Designing a minibinder for a bacterial tRNA methyltransferase

This site on a putative bacterial tRNA (cytidine(34)-2'-O)-methyltransferase poses a problem of mixed chemistry. It is built largely from loops, where nonpolar side chains lie among acids, bases and exposed backbone. A binder must cover the greasy patches without stranding the polar groups beside them.

Target sequence: MSFSLILYEPLIPSNTGSIGRLCVNLGIKLHLIEPLGFSLSDSKLKRAGLDYWPRLDYETHDSIPGNLNGRVIAFTTKGDTSLWDVNFQKNDFLLFGREDIGLPEEVKQNSDLRVRIPMIPNERSLNLAMSVSVASYEALRQLRKNAELKHM

Starting binder, 66 residues: QPRRNSDFGLTEEERAELPEYRKNYMKQKIKRLVRKANELLSSKGGKDKGEALKEFAKLIIELLRQ

Backbone model:
């Protein structure tokens, strides 16, 4: 286990489904902060993740737990640190907000880091699942020398 | 509710479905508020019921302003 993901109140089931598949492929844990915009039995979620969901290591929470054993790294277009400048660590929690409004300001300020994914100005931001994928693979690129991740 | 620079892009299909997902989110949020209210209004529970009722009312008002 190297790093984990937190989705804060995700609304769109297909994004969570795609992210769940990513988590199974990378061997990382997925945290879902309620409320969600869909039921975990939703057909659109099932369609995206039918064959992998039993292998997904996930947990739901009423709020971001206060006893996490690593840094909380909030991803937001207003982040003061570029993705390229982050030194990812074991036990980091990569936090992403709702598809339509992002993260509440209080949640961002309580996070240890606020990171942006660089993009060309004046273009539409990346989709949630794409943002998670880009961030996860940069973190993996940095951490892949860990003995448990050397096959990556 | 003002739209700040959005953290994520949405397709036209996603934008069309967004009202339904927001409605589901609101239903779940209301269920949590009702559950909390029932815990506070229990005949056996609750010291400081007055303050708890104020907090519940505040949460309802915040929900309706959304």
């Amino acid at each position: 286990m190297s790093f984990s993901l937190i989705l804060y109140e995700p609304l769109i089931p297909s994004n969570t489904g795609s992210i769940g598949r990513l988590c199974v492929n990378l061997g990382i844990k997925l945290h879902l902060i309620e409320p969600l915009g869909f039921s975990l039995s939703d057909s659109k979620l099932k369609r995206a993740g039918l064959d992998y969901w039993p292998r997904l290591d996930y947990e739901t929470h009423d709020s971001i737990p206060g006893n996490l054993n690593g840094r909380v790294i909030a991803f937001t277009t207003k982040g003061d640190t570029s993705l390229w400048d982050v030194n990812f660590q074991k036990n980091d929690f990569l936090l992403f907000g709702r598809e339509d409004i992002g993260l509440p300001e209080e949640v961002k300020q309580n996070s240890d880091l606020r990171v942006r994914i660089p993009m060309i100005p004046n273009e539409r931001s990346l989709n949630l699942a794409m943002s998670v994928s880009v961030a996860s693979y940069e973190a993996l690129r940095q951490l892949r020398k860990n003995a448990e991740l050397k096959h990556m | 509710q003002p739209r700040r620079n959005s953290d994520f892009g949405l397709t036209e299909e996603e934008r069309a479905e967004l009202p339904e997902y927001r409605k589901n989110y609101m239903k779940q949020k209301i269920k949590r508020l009702v559950r909390k209210a029932n815990e506070l209004l229990s005949s056996k529970g609750g010291k400081d019921k007055g303050e708890a009722l104020k907090e519940f009312a505040k949460l309802i008002i915040e929900l309706l302003r959304q």

All structures and binding effects here, however plausible, are computed and have not been measured. Each variant is compared with the working design, the best so far. Residues written like E9 belong to the target; binder residues go by position.

Variant 1. What follows from D to E at position 7 and E to K at position 62? Result: the pair is predicted to be harmless, and the working design stays. In the binder's leading loop, position 7 keeps its hydrogen bonds to T77, leaves T76, and pairs its backbone with E99 and D100. Position 62, in the second helix, makes no lasting contact either way.

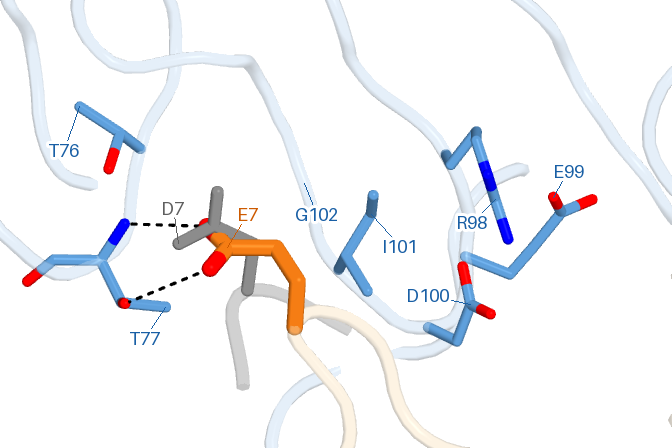
D to E at position 7 near T76, T77, E99 and D100, with the old side chain gray, the new orange and target residues blue. The close-ups each come from a single predicted structure, whose polar contacts are dashed; the text follows the consensus of the predictions, so the two can differ.

Variant 2. How do F to Y at position 8, G to F at 9, N to Y at 24 and R to M at 32 fare? Result: the modelled interface improves, and this becomes the working design. The hydroxyl at position 8 can explain a new hydrogen bond to the G97 backbone, and the ring at 9 rests on R124 and L126. In the first helix, positions 24 and 32 trade hydrogen bonds for packing, on G37, F38 and S39 and on E34, P35 and D62 respectively. Broader coverage probably helps, though no edit is isolated.

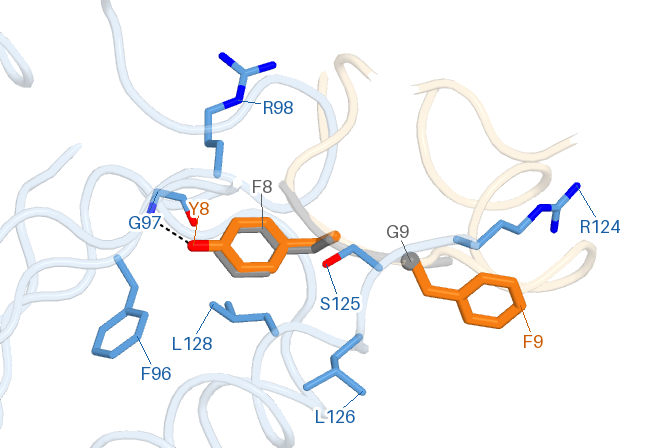
F to Y at position 8 and G to F at 9, near G97, R124 and L126.

Variant 3. What about R to T at position 4 and L to N at 10? Result: predicted binding holds level, so neither is kept. Position 10 swaps packing on E99 and D100 for a hydrogen bond to the E99 backbone, apparently an even trade. Position 4 stays clear of the target.

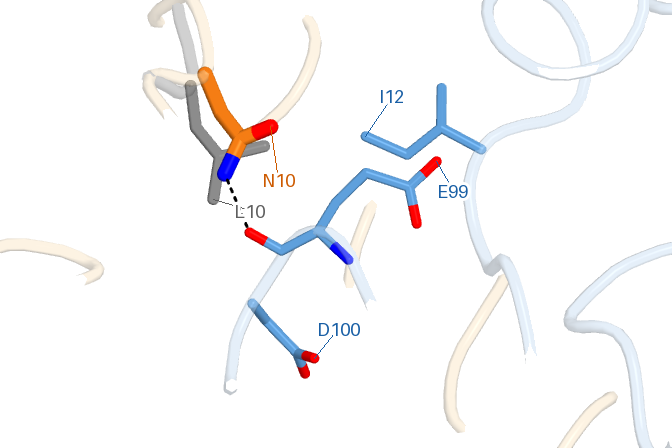
L to N at position 10, near E99 and D100.

Variant 4. What comes of L to M at positions 10 and 18, with Y to F at 21? Result: the set is computed to be neutral and is dropped. Both methionines reach I12. The ring at 21 loses its hydrogen bond to K44 but still covers L11, I12 and P13, suggesting the hydroxyl is dispensable.

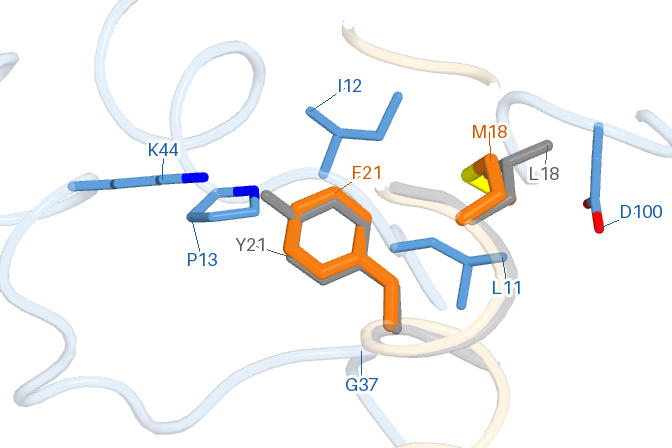
Y to F at position 21 and L to M at 18, near L11, I12, P13 and K44.

Variant 5. How does the binder take P to G at position 2, F to Y at 9, E to N at 17 and L to M at 18? Result: it is about as likely to bind, by the model, and the working design stands. Tyrosine at 9 repeats the contacts with R124 and L126, and methionine at 18 adds L11 and I12. Position 17 only grazes K44, and position 2 stays free.

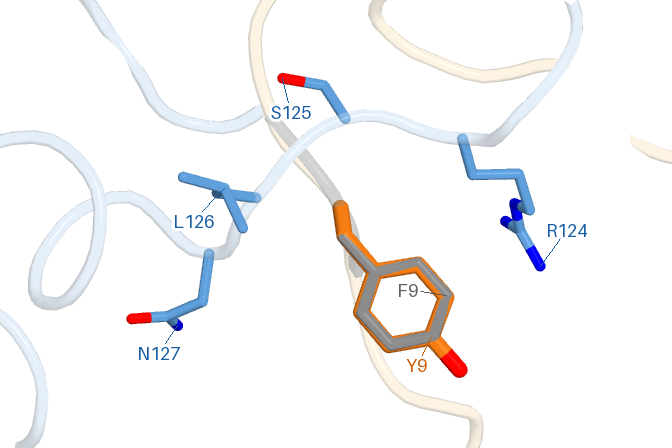
F to Y at position 9, near R124 and L126.

Variant 6. What do R to P at position 4 and S to N at 6 do? Result: they are predicted to be harmless and are not kept. Position 6, formerly just brushing T77 and S125, now hydrogen-bonds to the backbone of E99 and D100, perhaps only replacing bonds to water. Position 4 remains unengaged.

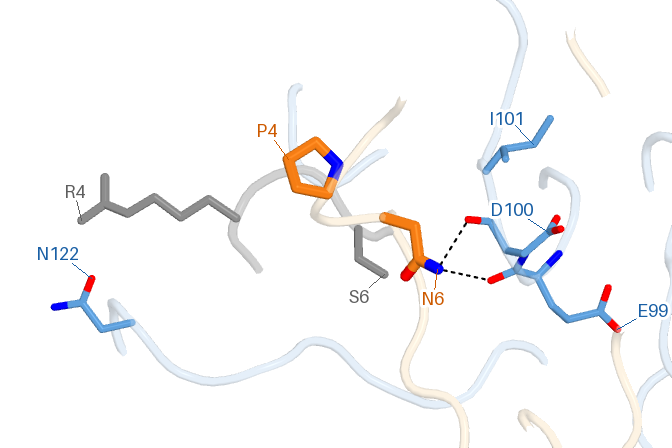
S to N at position 6 and R to P at 4, with E99 and D100.

Variant 7. What happens with D to P at position 7, F to W at 9, E to S at 17 and Q to L at 28? Result: this is a far poorer predicted binder and is discarded. It has no reliable placement, so new contacts cannot be read. Proline lacks both a backbone NH and the acid that bonded to T76 and T77, making it a suspect alongside the bulky tryptophan.

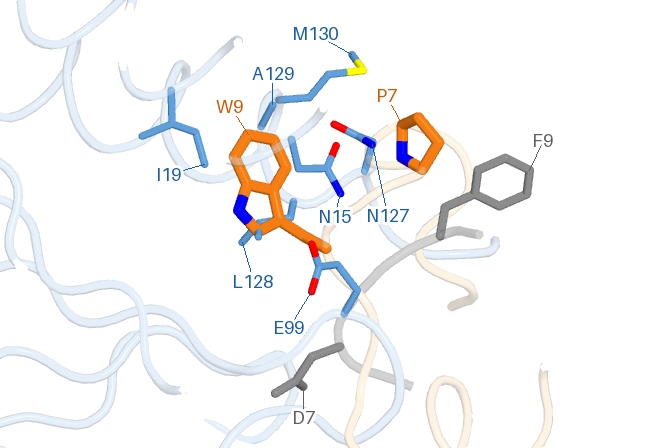
D to P at position 7 and F to W at 9, laid onto the earlier pose, near E99, N127 and L128.

Variant 8. And D to W at position 7, E to Q at 20 and Y to I at 25? Result: the combination is computed to be strongly unfavorable and is rejected. The pose is again uncertain. Tryptophan may not fit beside T76 and T77, while isoleucine cannot make the hydrogen bond from position 25 to E9. Their shares cannot be separated.

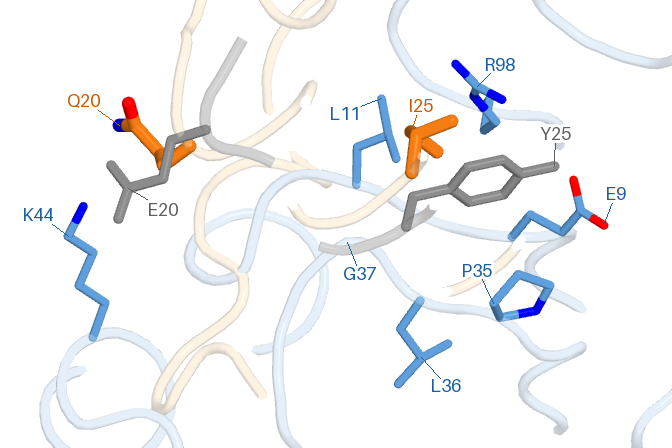
Y to I at position 25 and E to Q at 20, laid onto the earlier pose, with E9, L11, P35 and K44.

Variant 9. What follows from F to N at position 9, Y to L at 25 and Q to M at 28? Result: the modelled interface is about as good, and nothing carries forward. Position 9 loses packing on L126 but keeps their backbone pairing, so its ring seems optional. Leucine at 25 gives up E9 yet lies against L11, P35, L36, G37 and R98. Position 28 stays peripheral.

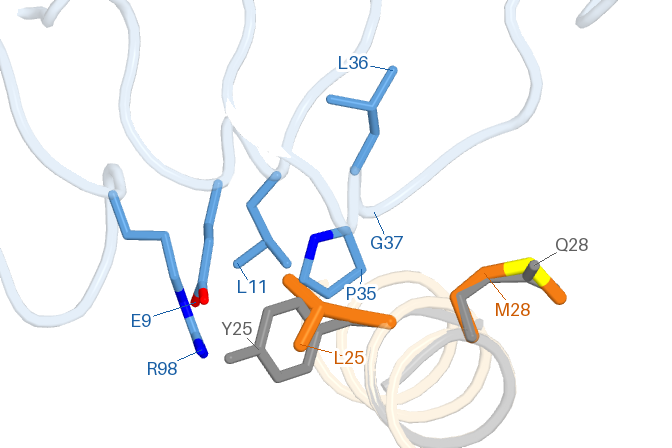
Y to L at position 25 and Q to M at 28, near L11, P35 and L36.

Variant 10. How about D to E at position 7, E to Q at 17, R to Y at 22 and Y to F at 25? Result: the effect is predicted to be neutral, leaving the working design in place. Position 7 again pairs with the E99 and D100 backbone. Tyrosine at 22 replaces a salt bridge to D100 with a hydrogen bond and removes a positive charge near R98. Position 25 keeps its packing without the hydroxyl.

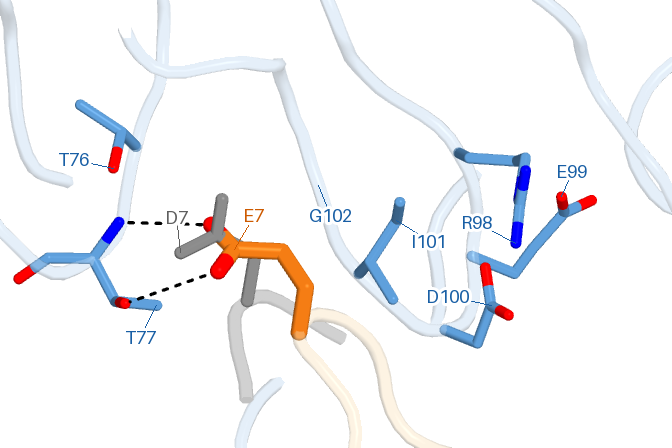
D to E at position 7, near T77, E99, D100 and G102.

Variant 11. What do E to Q at position 14 and Y to H at 21 bring? Result: predicted binding is essentially unchanged, and both are set aside. Glutamine adds hydrogen bonds to S14, N15 and N127. Histidine still covers L11, I12 and P13, and exchanges the bond to K44 for one to the G37 backbone.

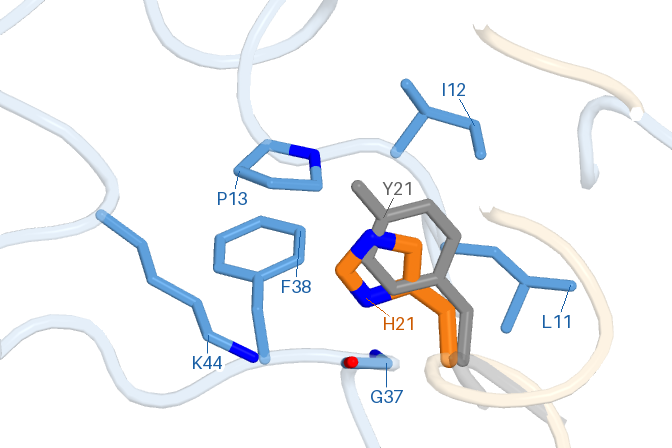
Y to H at position 21, near L11, I12, P13 and G37.

Variant 12. What comes of E to V at position 14, E to M at 17, Y to R at 25 and K to V at 29? Result: these are predicted to be harmless but are not adopted. The salt bridge to E9 moves from position 29 to 25, where arginine still packs on L11 and P35 but faces the like charge of R98. Valine at 14 maintains contact with I12.

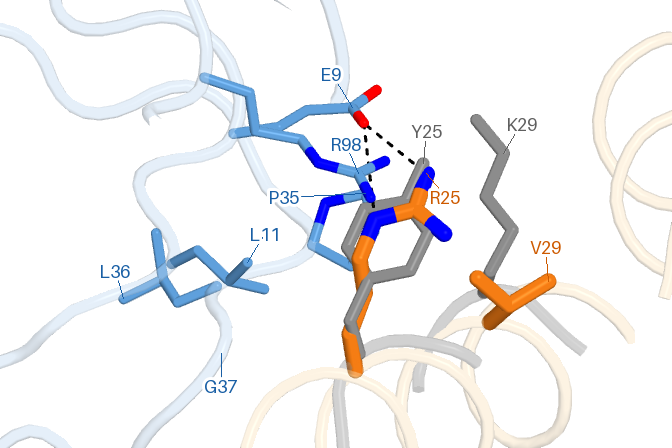
Y to R at position 25 and K to V at 29, near E9, P35 and R98.

Variant 13. How do D to E at position 7 and K to L at 29 fare? Result: the pair is computed to be favorable and becomes the working design. Position 7 pairs with the E99 and D100 backbone, while position 8 shifts from G97 and R98 toward E99 and N127. Leucine at 29 stays on P35 but forfeits the salt bridge to E9. The same edit at 7 appeared in two neutral variants, so leucine or the combination may matter; the contacts do not settle which.

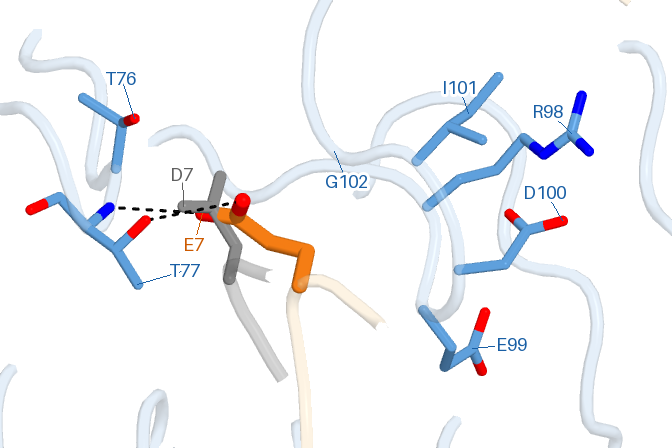
D to E at position 7, with T77, E99, D100 and G102.

Variant 14. What about P to I at position 2, E to Q at 14 and Y to G at 21? Result: the modelled interface deteriorates sharply, and the variant is dropped. Glycine leaves L11, I12 and P13 without their ring, the binder shifts, and salt bridges to K44 and D100 disappear. Position 21 is the likely cause, since position 2 touches nothing and glutamine at 14 was tolerated earlier.

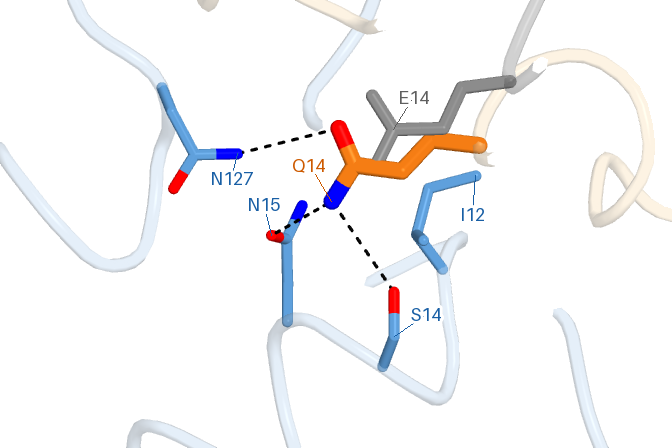
E to Q at position 14, near I12, S14, N15 and N127.

Variant 15. What happens with E to Y at position 17, R to W at 22 and R to M at 65? Result: the set is predicted to be harmful and is rejected. In the working design these positions form salt bridges to K44, D100 and E9 respectively, and all three vanish. Position 65, in the second helix, also leaves I101 and P104. Positions 17 and 22 tolerated uncharged residues before, pointing to 65 or the cumulative loss.

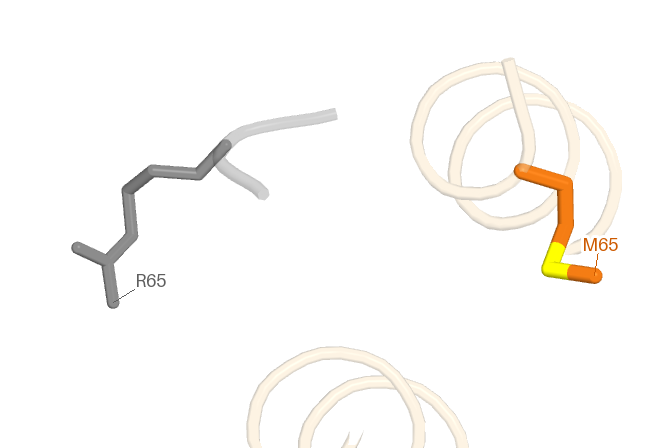
R to M at position 65, with the old binder laid onto the new pose and no target residue close enough to draw.

Variant 16. And L to M at position 10, R to Y at 15 and Y to N at 25? Result: this variant is much less likely to bind, by the model, and is discarded. Asparagine loses the hold on E9, L11, P35, L36 and R98. The pose moves, taking position 21 off L11 and I12. A short polar residue probably cannot fill the space at 25, though tyrosine at 15, only skimming R124, may contribute.

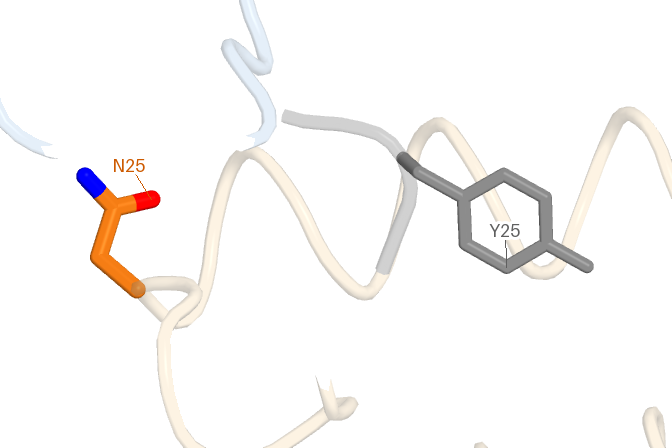
Y to N at position 25, with the old binder laid onto the new pose and no target residue within drawing range.

Variant 17. What follows from E to Q at position 14, L to I at 33 and L to V at 40? Result: this is a better predicted binder and becomes the working design. Glutamine keeps I12 and adds a hydrogen bond to S14. Positions 33 and 40 lie off the interface but might adjust the binder's own packing. Glutamine gave no net gain in variant 11, so the credit is uncertain.

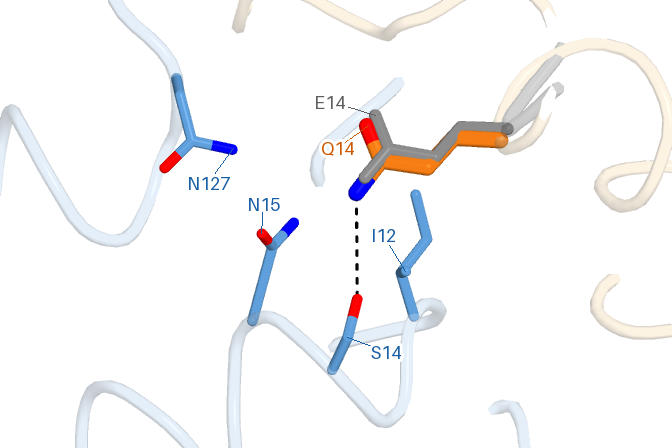
E to Q at position 14, beside I12 and S14.

Variant 18. How do Y to E at position 21, Y to R at 25 and E to D at 62 fare? Result: they are computed to be unfavorable and are not kept. Glutamate at 21 loses I12 and P13, placing charge on a nonpolar patch. Arginine at 25, tolerated earlier, bridges to E9 beside R98. Position 62 stops packing on E9, and position 65 leaves I101 and P104. The lost ring at 21 is a plausible cause.

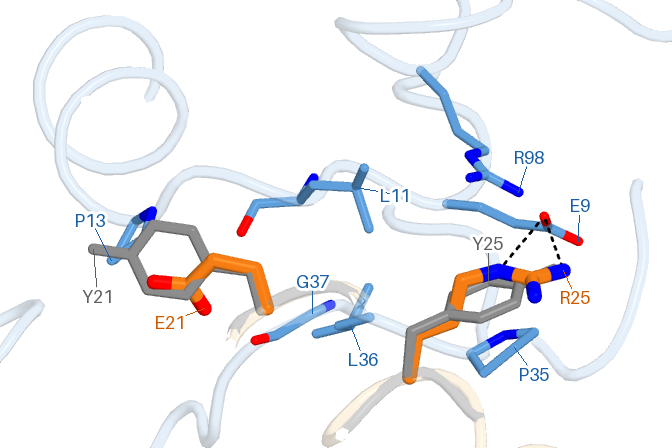
Y to R at position 25 and Y to E at 21, near E9, L11, P13 and R98.

The best design is variant 17, which also carries the edits of variants 2 and 13. It is a far better predicted binder than the start, with a confidently modelled interface.

Final binder: QPRRNSEYFLTEEQRAELPEYRKYYMKQLIKMIVRKANEVLSSKGGKDKGEALKEFAKLIIELLRQ

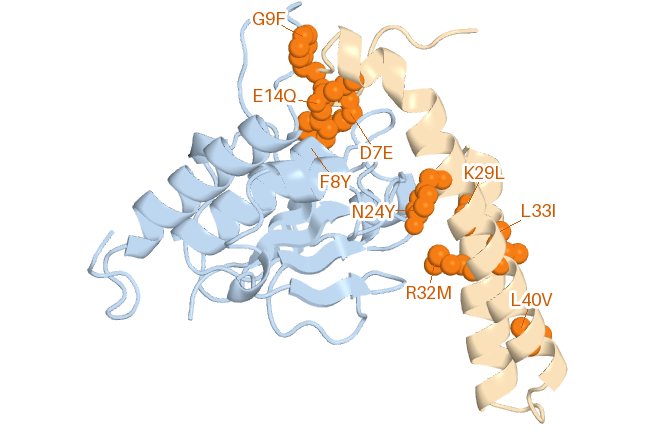
The final complex, with the target pale blue, the binder pale orange and side chains that differ from the start as orange spheres.

What does this target want? The predictions favor a loop at positions 7 to 9 that pairs with the target's backbone, with an acid at 7 near T77 and an aromatic at 8 against L128 and S131. Along the first helix they favor a ring at 21 over L11, I12 and P13, and a side chain at 25 that spans L11 and P35, with Y, F, L and R all tolerated. The best design adds Q at 14, Y at 24, and nonpolar residues at 29 and 32 on P35, and retains the salt bridges from 17, 22 and 65.

Judging from combined edits, the predictions argue against P or W at 7, G or E at 21, N and possibly I at 25, and removing all three salt bridges together. Extra hydrogen bonds at the edge of the site bring little computed benefit.